Interviewer: The target is a BadM/Rrf2 family transcriptional regulator: MKLTRYTDYALRVIIYLGSRDDGLSSIAEISALYDISRNNLMKVVQDLAHLGYVEAIRGRSGGIRLGRPARDINLGTLIRHTEKNQKLVDCTQCVIAPVCGLPGVLSEATRAFFAVLDKYTLADLLVQRRHFNDLLIFSDQ

The starting nanobody is: QLQLVESGGGLVQAGGSMRLSCAASRNIYALLMGWHRQAPGKQRELVAKIDNTDTDYADSVKGRFTISRDNTKNTVYLQMNSLKVEDTAVYYCAARPPFSPKRYWGQGTQVTVSS

Computed backbone of the complex, before any changes:
Amino acid sequence: MKLTRYTDYALRVIIYLGSRDDGLSSIAEISALYDISRNNLMKVVQDLAHLGYVEAIRGRSGGIRLGRPARDINLGTLIRHTEKNQKLVDCTQCVIAPVCGLPGVLSEATRAFFAVLDKYTLADLLVQRRHFNDLLIFSDQ
Amino acid sequence: QLQLVESGGGLVQAGGSMRLSCAASRNIYALLMGWHRQAPGKQRELVAKIDNTDTDYADSVKGRFTISRDNTKNTVYLQMNSLKVEDTAVYYCAARPPFSPKRYWGQGTQVTVSS
Repeated sequence: MKLTRYTDYALRVIIYLGSRDDGLSSIAEISALYDISRNNLMKVVQDLAHLGYVEAIRGRSGGIRLGRPARDINLGTLIRHTEKNQKLVDCTQCVIAPVCGLPGVLSEATRAFFAVLDKYTLADLLVQRRHFNDLLIFSDQ
Repeated sequence: QLQLVESGGGLVQAGGSMRLSCAASRNIYALLMGWHRQAPGKQRELVAKIDNTDTDYADSVKGRFTISRDNTKNTVYLQMNSLKVEDTAVYYCAARPPFSPKRYWGQGTQVTVSS
């Protein structure tokens, strides 16, 4: 199972903002660090702000920050939101699914996937970031 | 785009001390920062890293080297004490965004420890 590019970008925004101090960040800052286009990030940030995961502060000294504490951001809930916004899933699967046993099996697998994610918050993920970074340093060629 | 510029390298006698600095062009608070070194004929190796307040060191430098950072100056330091000839290398600053495979490198600064 592969998460969408949209969800990948949303996770990078949330992880970066959760890793910051209380200061504000910019879309330009995140774009430069992760090599993601500003236009793609702007759309993701707007949606995350609408859902309350990000707080956007307008004005000359404005920017973005995490909209709620990292311990209050459930990964299962977040990813359900970011995957729900994908348009390609809405139209084609509904027509064929009633006559095929495969949708039932895939629904069970999907429930198990999110049941695991529901156990973790952004705070839990941020605790593991040192472990992740250590693996990448040792595996870098 | 992130730029890293090392300074503070040079010649020092064994048993001496030296402090390296790495100035970043952007805020480093969220970044994994580190120092690597490459001695002549050897592979580049991790010397020290800092993630927020969590530090880690190569066994060969534990107790002698200290990594620190000043987030207000976007600068990371490597304090090197009790230097040995085997510490002679080019020292590189590195930075990585959270959960990213991409690393940013400085151009390096030479440290030479003479007996």

Designer: Every structure and every verdict on binding here comes from prediction, with nothing measured.

Interviewer: The first round is Y104F, numbering sequentially along the chain. Is that a favourable change for binding?

Designer: Yes, it is predicted to be highly favourable, and it becomes the reference, the design to beat. In CDR3, the tyrosine hydrogen-bonds to the backbone of target A32 and L33. Phenylalanine lacks the hydroxyl and rests against L33 instead, which suggests that a purely nonpolar ring suits this spot. Binder R26 also gains contact with target E29, while binder R103 stops packing against target D140.

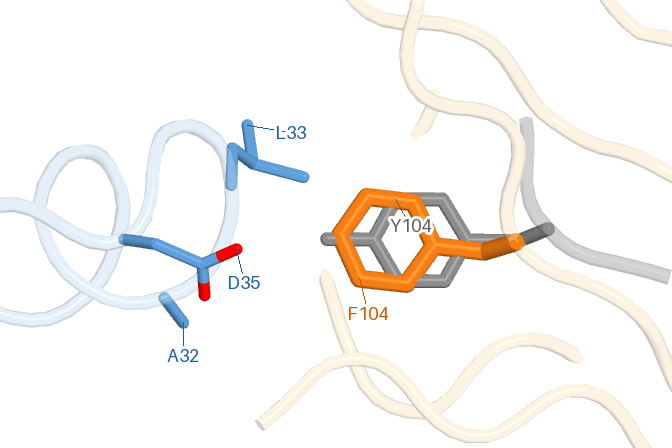
Y104F beside target A32, L33 and D35, with the old side chain gray, the new one orange and target residues blue. The close-ups each come from a single predicted structure, whose polar contacts are dashed; some don't hold up in repeat predictions, and the text doesn't count them.

Interviewer: Is Y29R with F104Y likely to hurt the interaction?

Designer: Yes, the prediction is that it hurts badly. In CDR1, Y29 lies against target S19, R20 and D21, whereas arginine puts a positive charge near that of R20. Binder position 104 returns to its backbone hydrogen bonds. Charge repulsion and undoing the earlier gain probably both contribute.

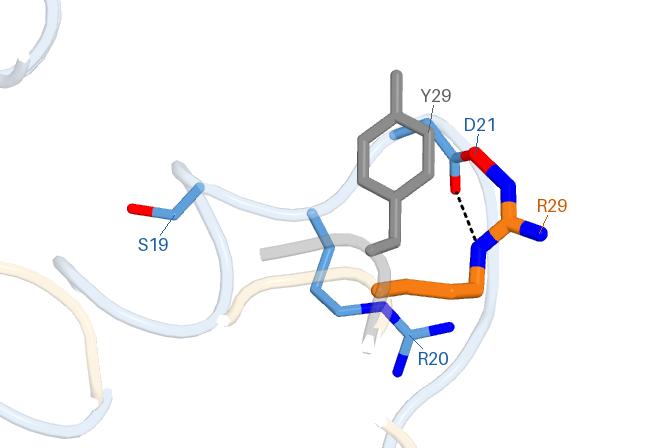
Y29R beside target S19, R20 and D21.

Interviewer: Does binding get worse or better with Y29R and P101A?

Designer: Worse, according to the prediction. The new arginine touches target R20, but their like charges remain close and the tyrosine's packing on target S19 and D21 is gone. Position 101 in CDR3 only grazes the target as either proline or alanine, so I suspect Y29R, though this pair cannot separate them.

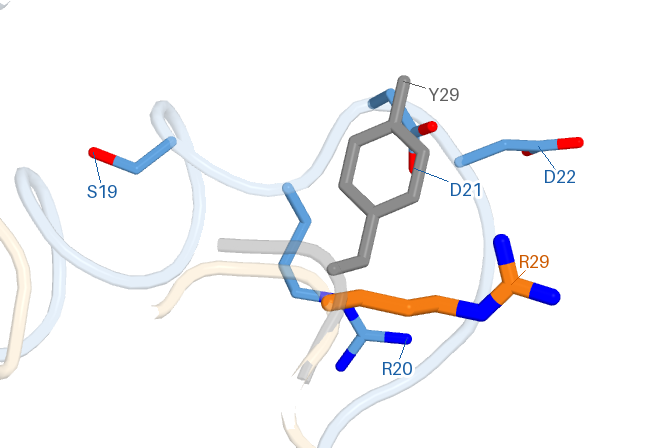
Y29R with target S19, R20, D21 and D22.

Interviewer: Are P97V, P98R and K102R favourable together?

Designer: No, they are predicted to be very unfavourable. In the reference's CDR3, P97 sits against target L33 and Y34, P98 touches target Y16 and makes a backbone hydrogen bond to Y34, and K102 forms a salt bridge with target D35. The variant cannot be placed reliably, so its contacts are unknown. Prolines restrict the backbone, and losing both may loosen a loop shaped to fit here.

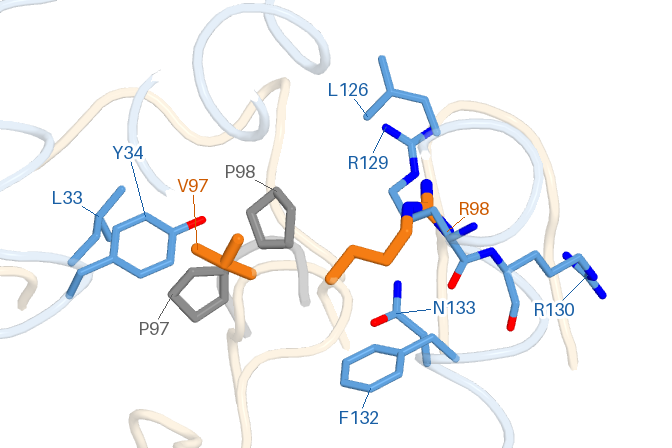
P98R and P97V laid onto the reference's pose, near target L33, Y34, R129 and F132.

Interviewer: Would Y29R with A30G harm the interaction?

Designer: Yes, severe harm is expected, and no dependable binding arrangement emerges. Binder A30 normally nestles against target Y16, S19 and R20, next to the patch that binder Y29 covers. Glycine removes its methyl group and adds flexibility, which could compound the loss of the neighbouring ring.

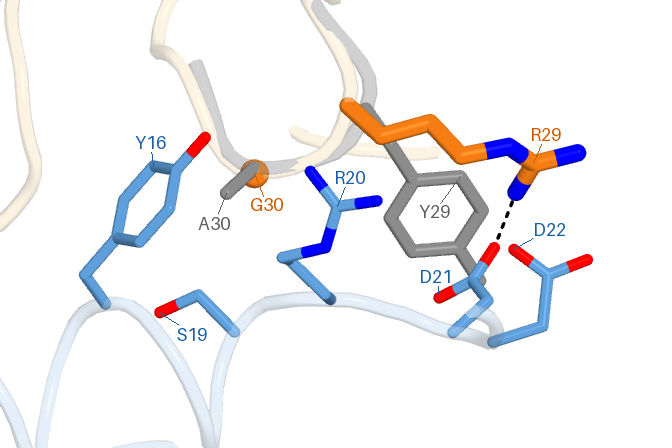
Y29R and A30G near target Y16, S19, R20 and D21.

Interviewer: Is binding worse or better with G34Q, N52G and R96A?

Designer: Better in the prediction, and all three enter the reference. In CDR1, glutamine reaches target L136 where glycine made no steady contact. N52G gives up a glancing touch on target R129 from CDR2, and R96A removes a CDR3 contact with L136. Binder L32 now meets L136 too, and binder L46 and K49 meet target F138, though contacts from binder L2 and R26 to target L33 and A32 lapse. The target's nonpolar loop may settle more snugly, but no single mutation can take the credit.

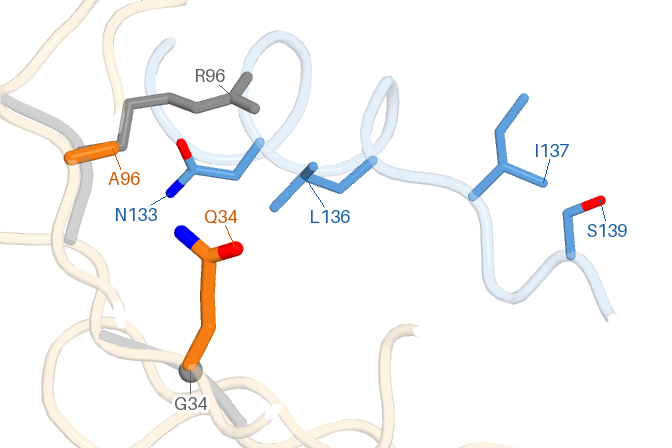
R96A and G34Q near target N133, L136, I137 and S139.

Interviewer: Is N27S with P97W a favourable change?

Designer: No, it is computed to be strongly unfavourable, with no trustworthy pose. N27 in CDR1 touches and hydrogen-bonds to target R20, and serine may be too short to do so. Tryptophan may also be too bulky for the place where binder P97 meets target L33 and Y34.

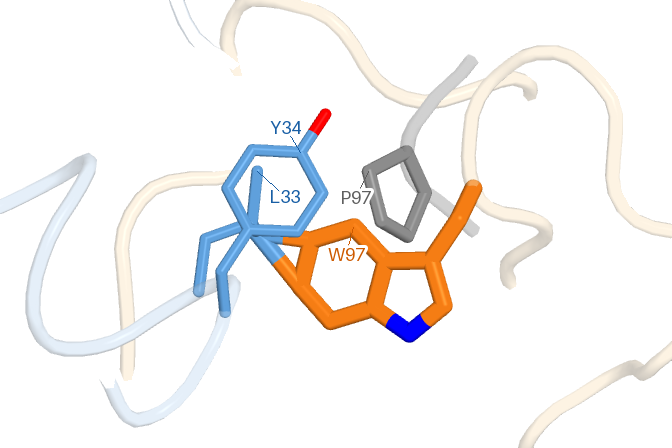
P97W beside target L33 and Y34.

Interviewer: Is F99V alone likely to hurt?

Designer: Yes, predicted binding falls sharply. F99 in CDR3 lies among target I15, L125, Q128, R129 and F132. The valine variant has no convincing placement, and I infer that its short, branched side chain cannot fill the largely hydrophobic space the ring occupies.

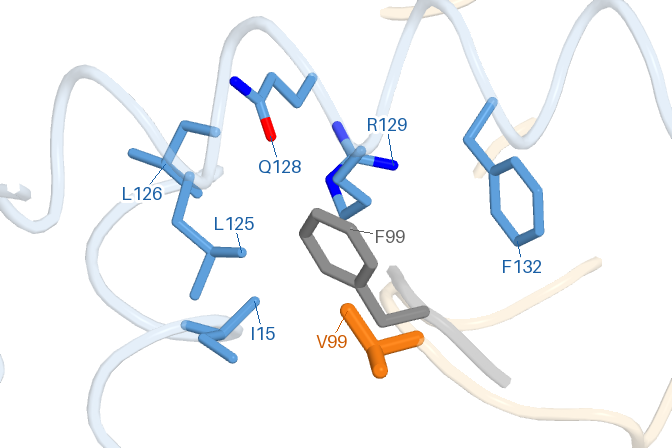
F99V among target I15, L125, Q128, R129 and F132.

Interviewer: Does Y57F make binding worse or better?

Designer: Most likely neither: the prediction is about level, so the reference stays. Y57 in CDR2 only brushes target F138, and phenylalanine has no lasting contact. Binder F99 gains a backbone hydrogen bond to target R12 without evident benefit. The hydroxyl at this peripheral position seems to matter little.

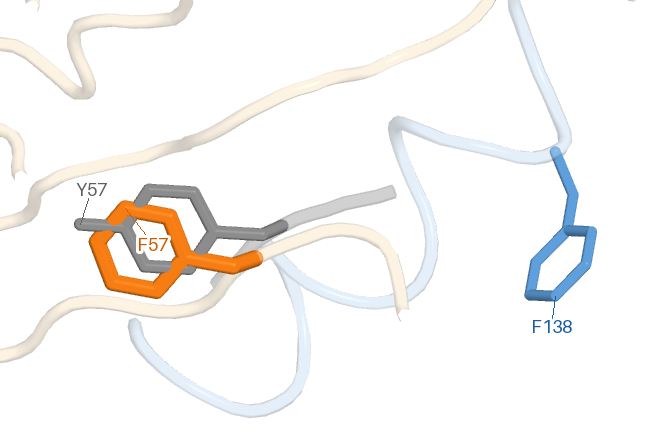
Y57F near target F138.

Interviewer: Is the combination of N27R, P97I and K102N favourable?

Designer: No, it is modelled as far worse, and its position on the target is uncertain. Arginine replaces binder N27, a hydrogen-bond partner of target R20, and might repel that residue. Isoleucine replaces the proline against target L33 and Y34, and asparagine lacks the charge for a salt bridge to target D35. Any of these could be responsible.

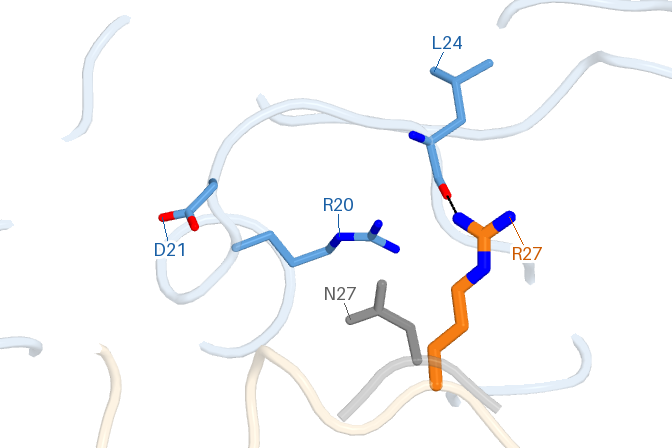
N27R near target R20, D21 and L24.

Interviewer: Would L31V, L32M and D56F hurt the interaction?

Designer: Yes, a large loss is predicted. In CDR1, L31 touches target L33, and L32 touches target N133 and L136, while D56 in CDR2 meets target F138. Both leucine replacements stay hydrophobic, so shape may matter, or the new ring at 56 may crowd F138. Without a reliable pose, I cannot tell which.

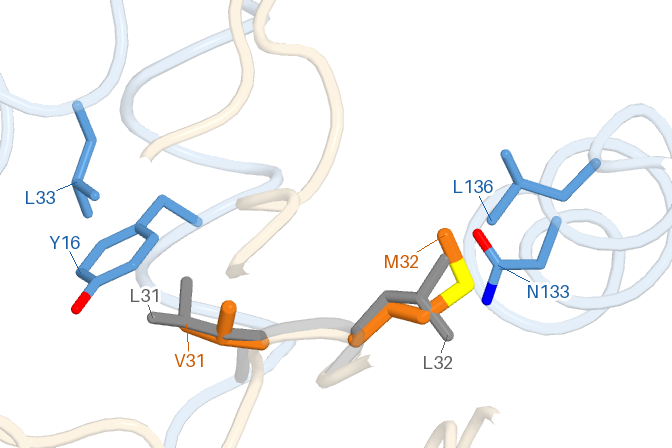
L32M and L31V laid onto the reference's pose, with target Y16, L33, N133 and L136.

Interviewer: Which way does binding go with Y29L, L32Q and F99H?

Designer: It is expected to get much worse, and again no credible complex emerges. Leucine removes the ring lying against target S19, R20 and D21. Glutamine brings polarity where a leucine met target L136, and histidine does likewise near target I15 and L125. Several packing sites probably suffer at once.

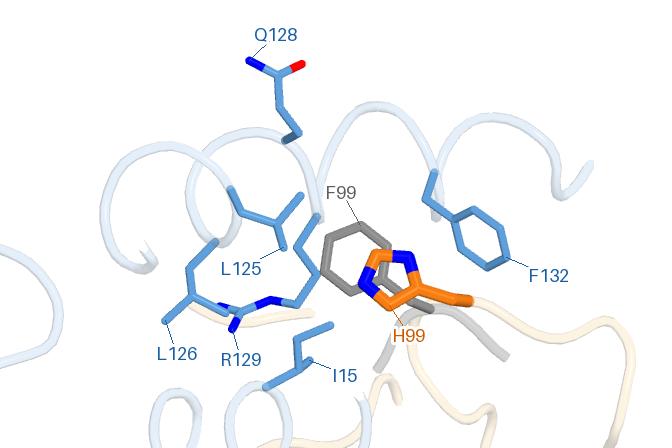
F99H laid onto the reference's pose, among target I15, L125, R129 and F132.

Interviewer: Is D51Y a favourable mutation?

Designer: No, it is very unfavourable in the prediction. D51 in CDR2 forms a salt bridge with target R129 and a hydrogen bond with target N133. Tyrosine instead leans on target R129 and R130 and hydrogen-bonds to target S19. The binder shifts, its N27 losing packing against target R20 and its L32 against N133 and L136. The new contacts apparently cannot replace a small acidic anchor.

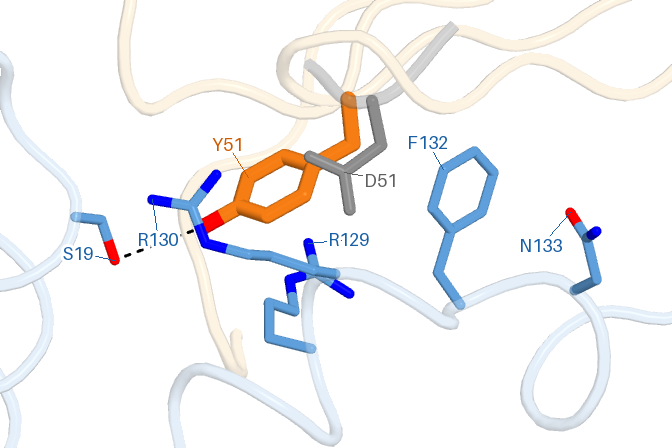
D51Y with target S19, R129, R130 and N133.

Interviewer: Is F99L likely to do harm?

Designer: Yes, modelled binding is weaker. Leucine still reaches target I15 and R129, but misses L125, Q128 and F132, and binder R26 and L32 lose contacts too. Since it fares less badly than valine, this site seems to reward a hydrophobic side chain with the reach and breadth of phenylalanine.

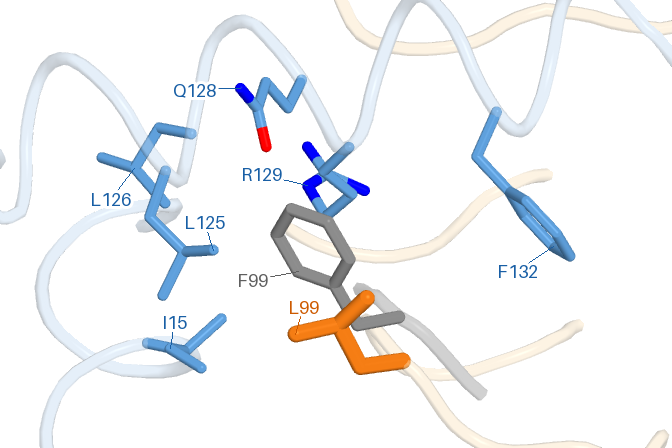
F99L among target I15, L125, Q128, R129 and F132.

Interviewer: Does Y29R on its own make binding worse or better?

Designer: Worse, by the prediction. Arginine forms salt bridges with target D21 and D22, but sits near the positive R20 and gives up the tyrosine's packing. Binder L32 and Q34 also lose target L136, and binder K49 loses target F138, although binder L2 and L46 gain contacts. On this loop of mixed charge, an aromatic surface appears to be worth more than added salt bridges.

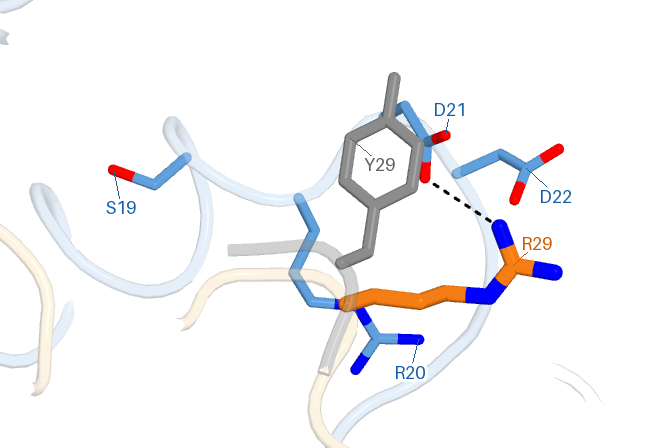
Y29R beside target S19, R20, D21 and D22.

Interviewer: Is R103K favourable?

Designer: No, it is predicted to be unfavourable. R103 in CDR3 rests against target L136, while lysine finds no steady partner. Binder R26, Y29 and Q34 also lose contacts, though binder L2 regains target L33. The charge is unchanged, so lost packing is the likelier explanation.

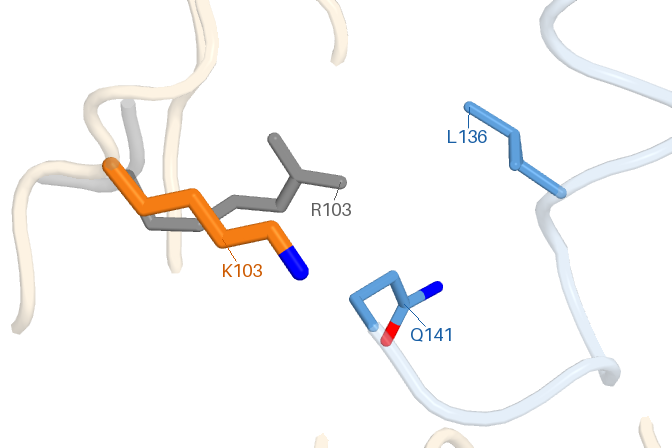
R103K near target L136 and Q141.

Interviewer: Would R26L with R103V hurt the interaction?

Designer: No, it is predicted to help, and both mutations are kept. In CDR1, L26 retains the arginine's contact with target E29 and adds target L33, which binder L2 also touches again. V103 meets target F138 in place of L136. Binder L32 gains F138 as binder L46 and K49 release it, and binder Q34 switches from packing against L136 to hydrogen-bonding with its backbone. Nonpolar side chains plausibly suit both patches, but their separate contributions are unknown.

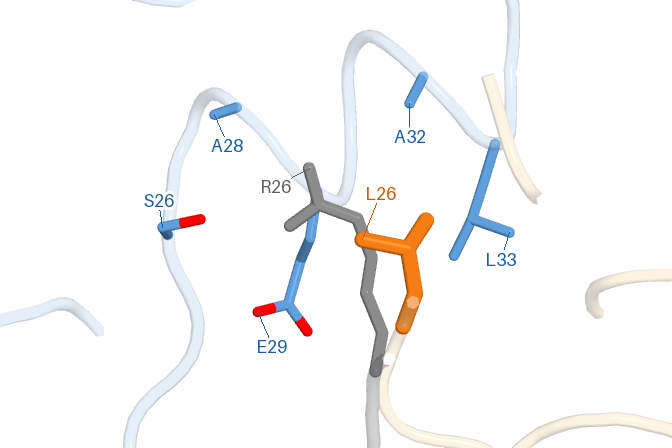
R26L near target E29, A32 and L33.

Interviewer: Which design comes out best overall?

Designer: That one, which carries R26L, G34Q, N52G, R96A, R103V and Y104F. It is predicted to bind far better than the start, with a confidently modelled interface. Its sequence is: QLQLVESGGGLVQAGGSMRLSCAASLNIYALLMQWHRQAPGKQRELVAKIDGTDTDYADSVKGRFTISRDNTKNTVYLQMNSLKVEDTAVYYCAAAPPFSPKVFWGQGTQVTVSS

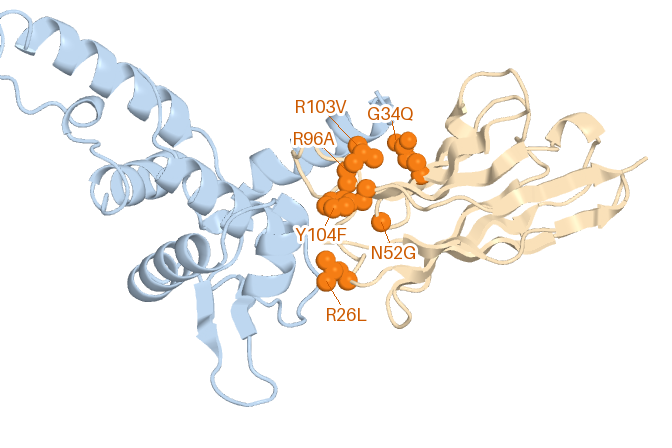
The whole final complex, with the target pale blue, the binder pale orange and side chains that differ from the start as orange spheres.

Interviewer: What does this target want from a binder?

Designer: The predictions favour aromatic rings at three binder positions, each supported by single mutations: phenylalanine at 99 against target I15 and R129, phenylalanine at 104 against target L33, and tyrosine at 29 along target S19, R20 and D21. They also favour aspartate at 51, paired with target R129 and N133.

Evidence from grouped mutations is less specific. It supports leucine at binder position 26 near target L33, and glutamine at 34, alanine at 96 and valine at 103 around target F138. It also argues for keeping binder N27, A30, L31, L32 and the prolines at 97 and 98.

The changes to avoid, on these predictions, are shrinking binder F99, restoring the hydroxyl at 104, putting arginine at 29 beside target R20, replacing the acid at 51 with a bulky tyrosine, and treating lysine as a substitute for arginine at 103.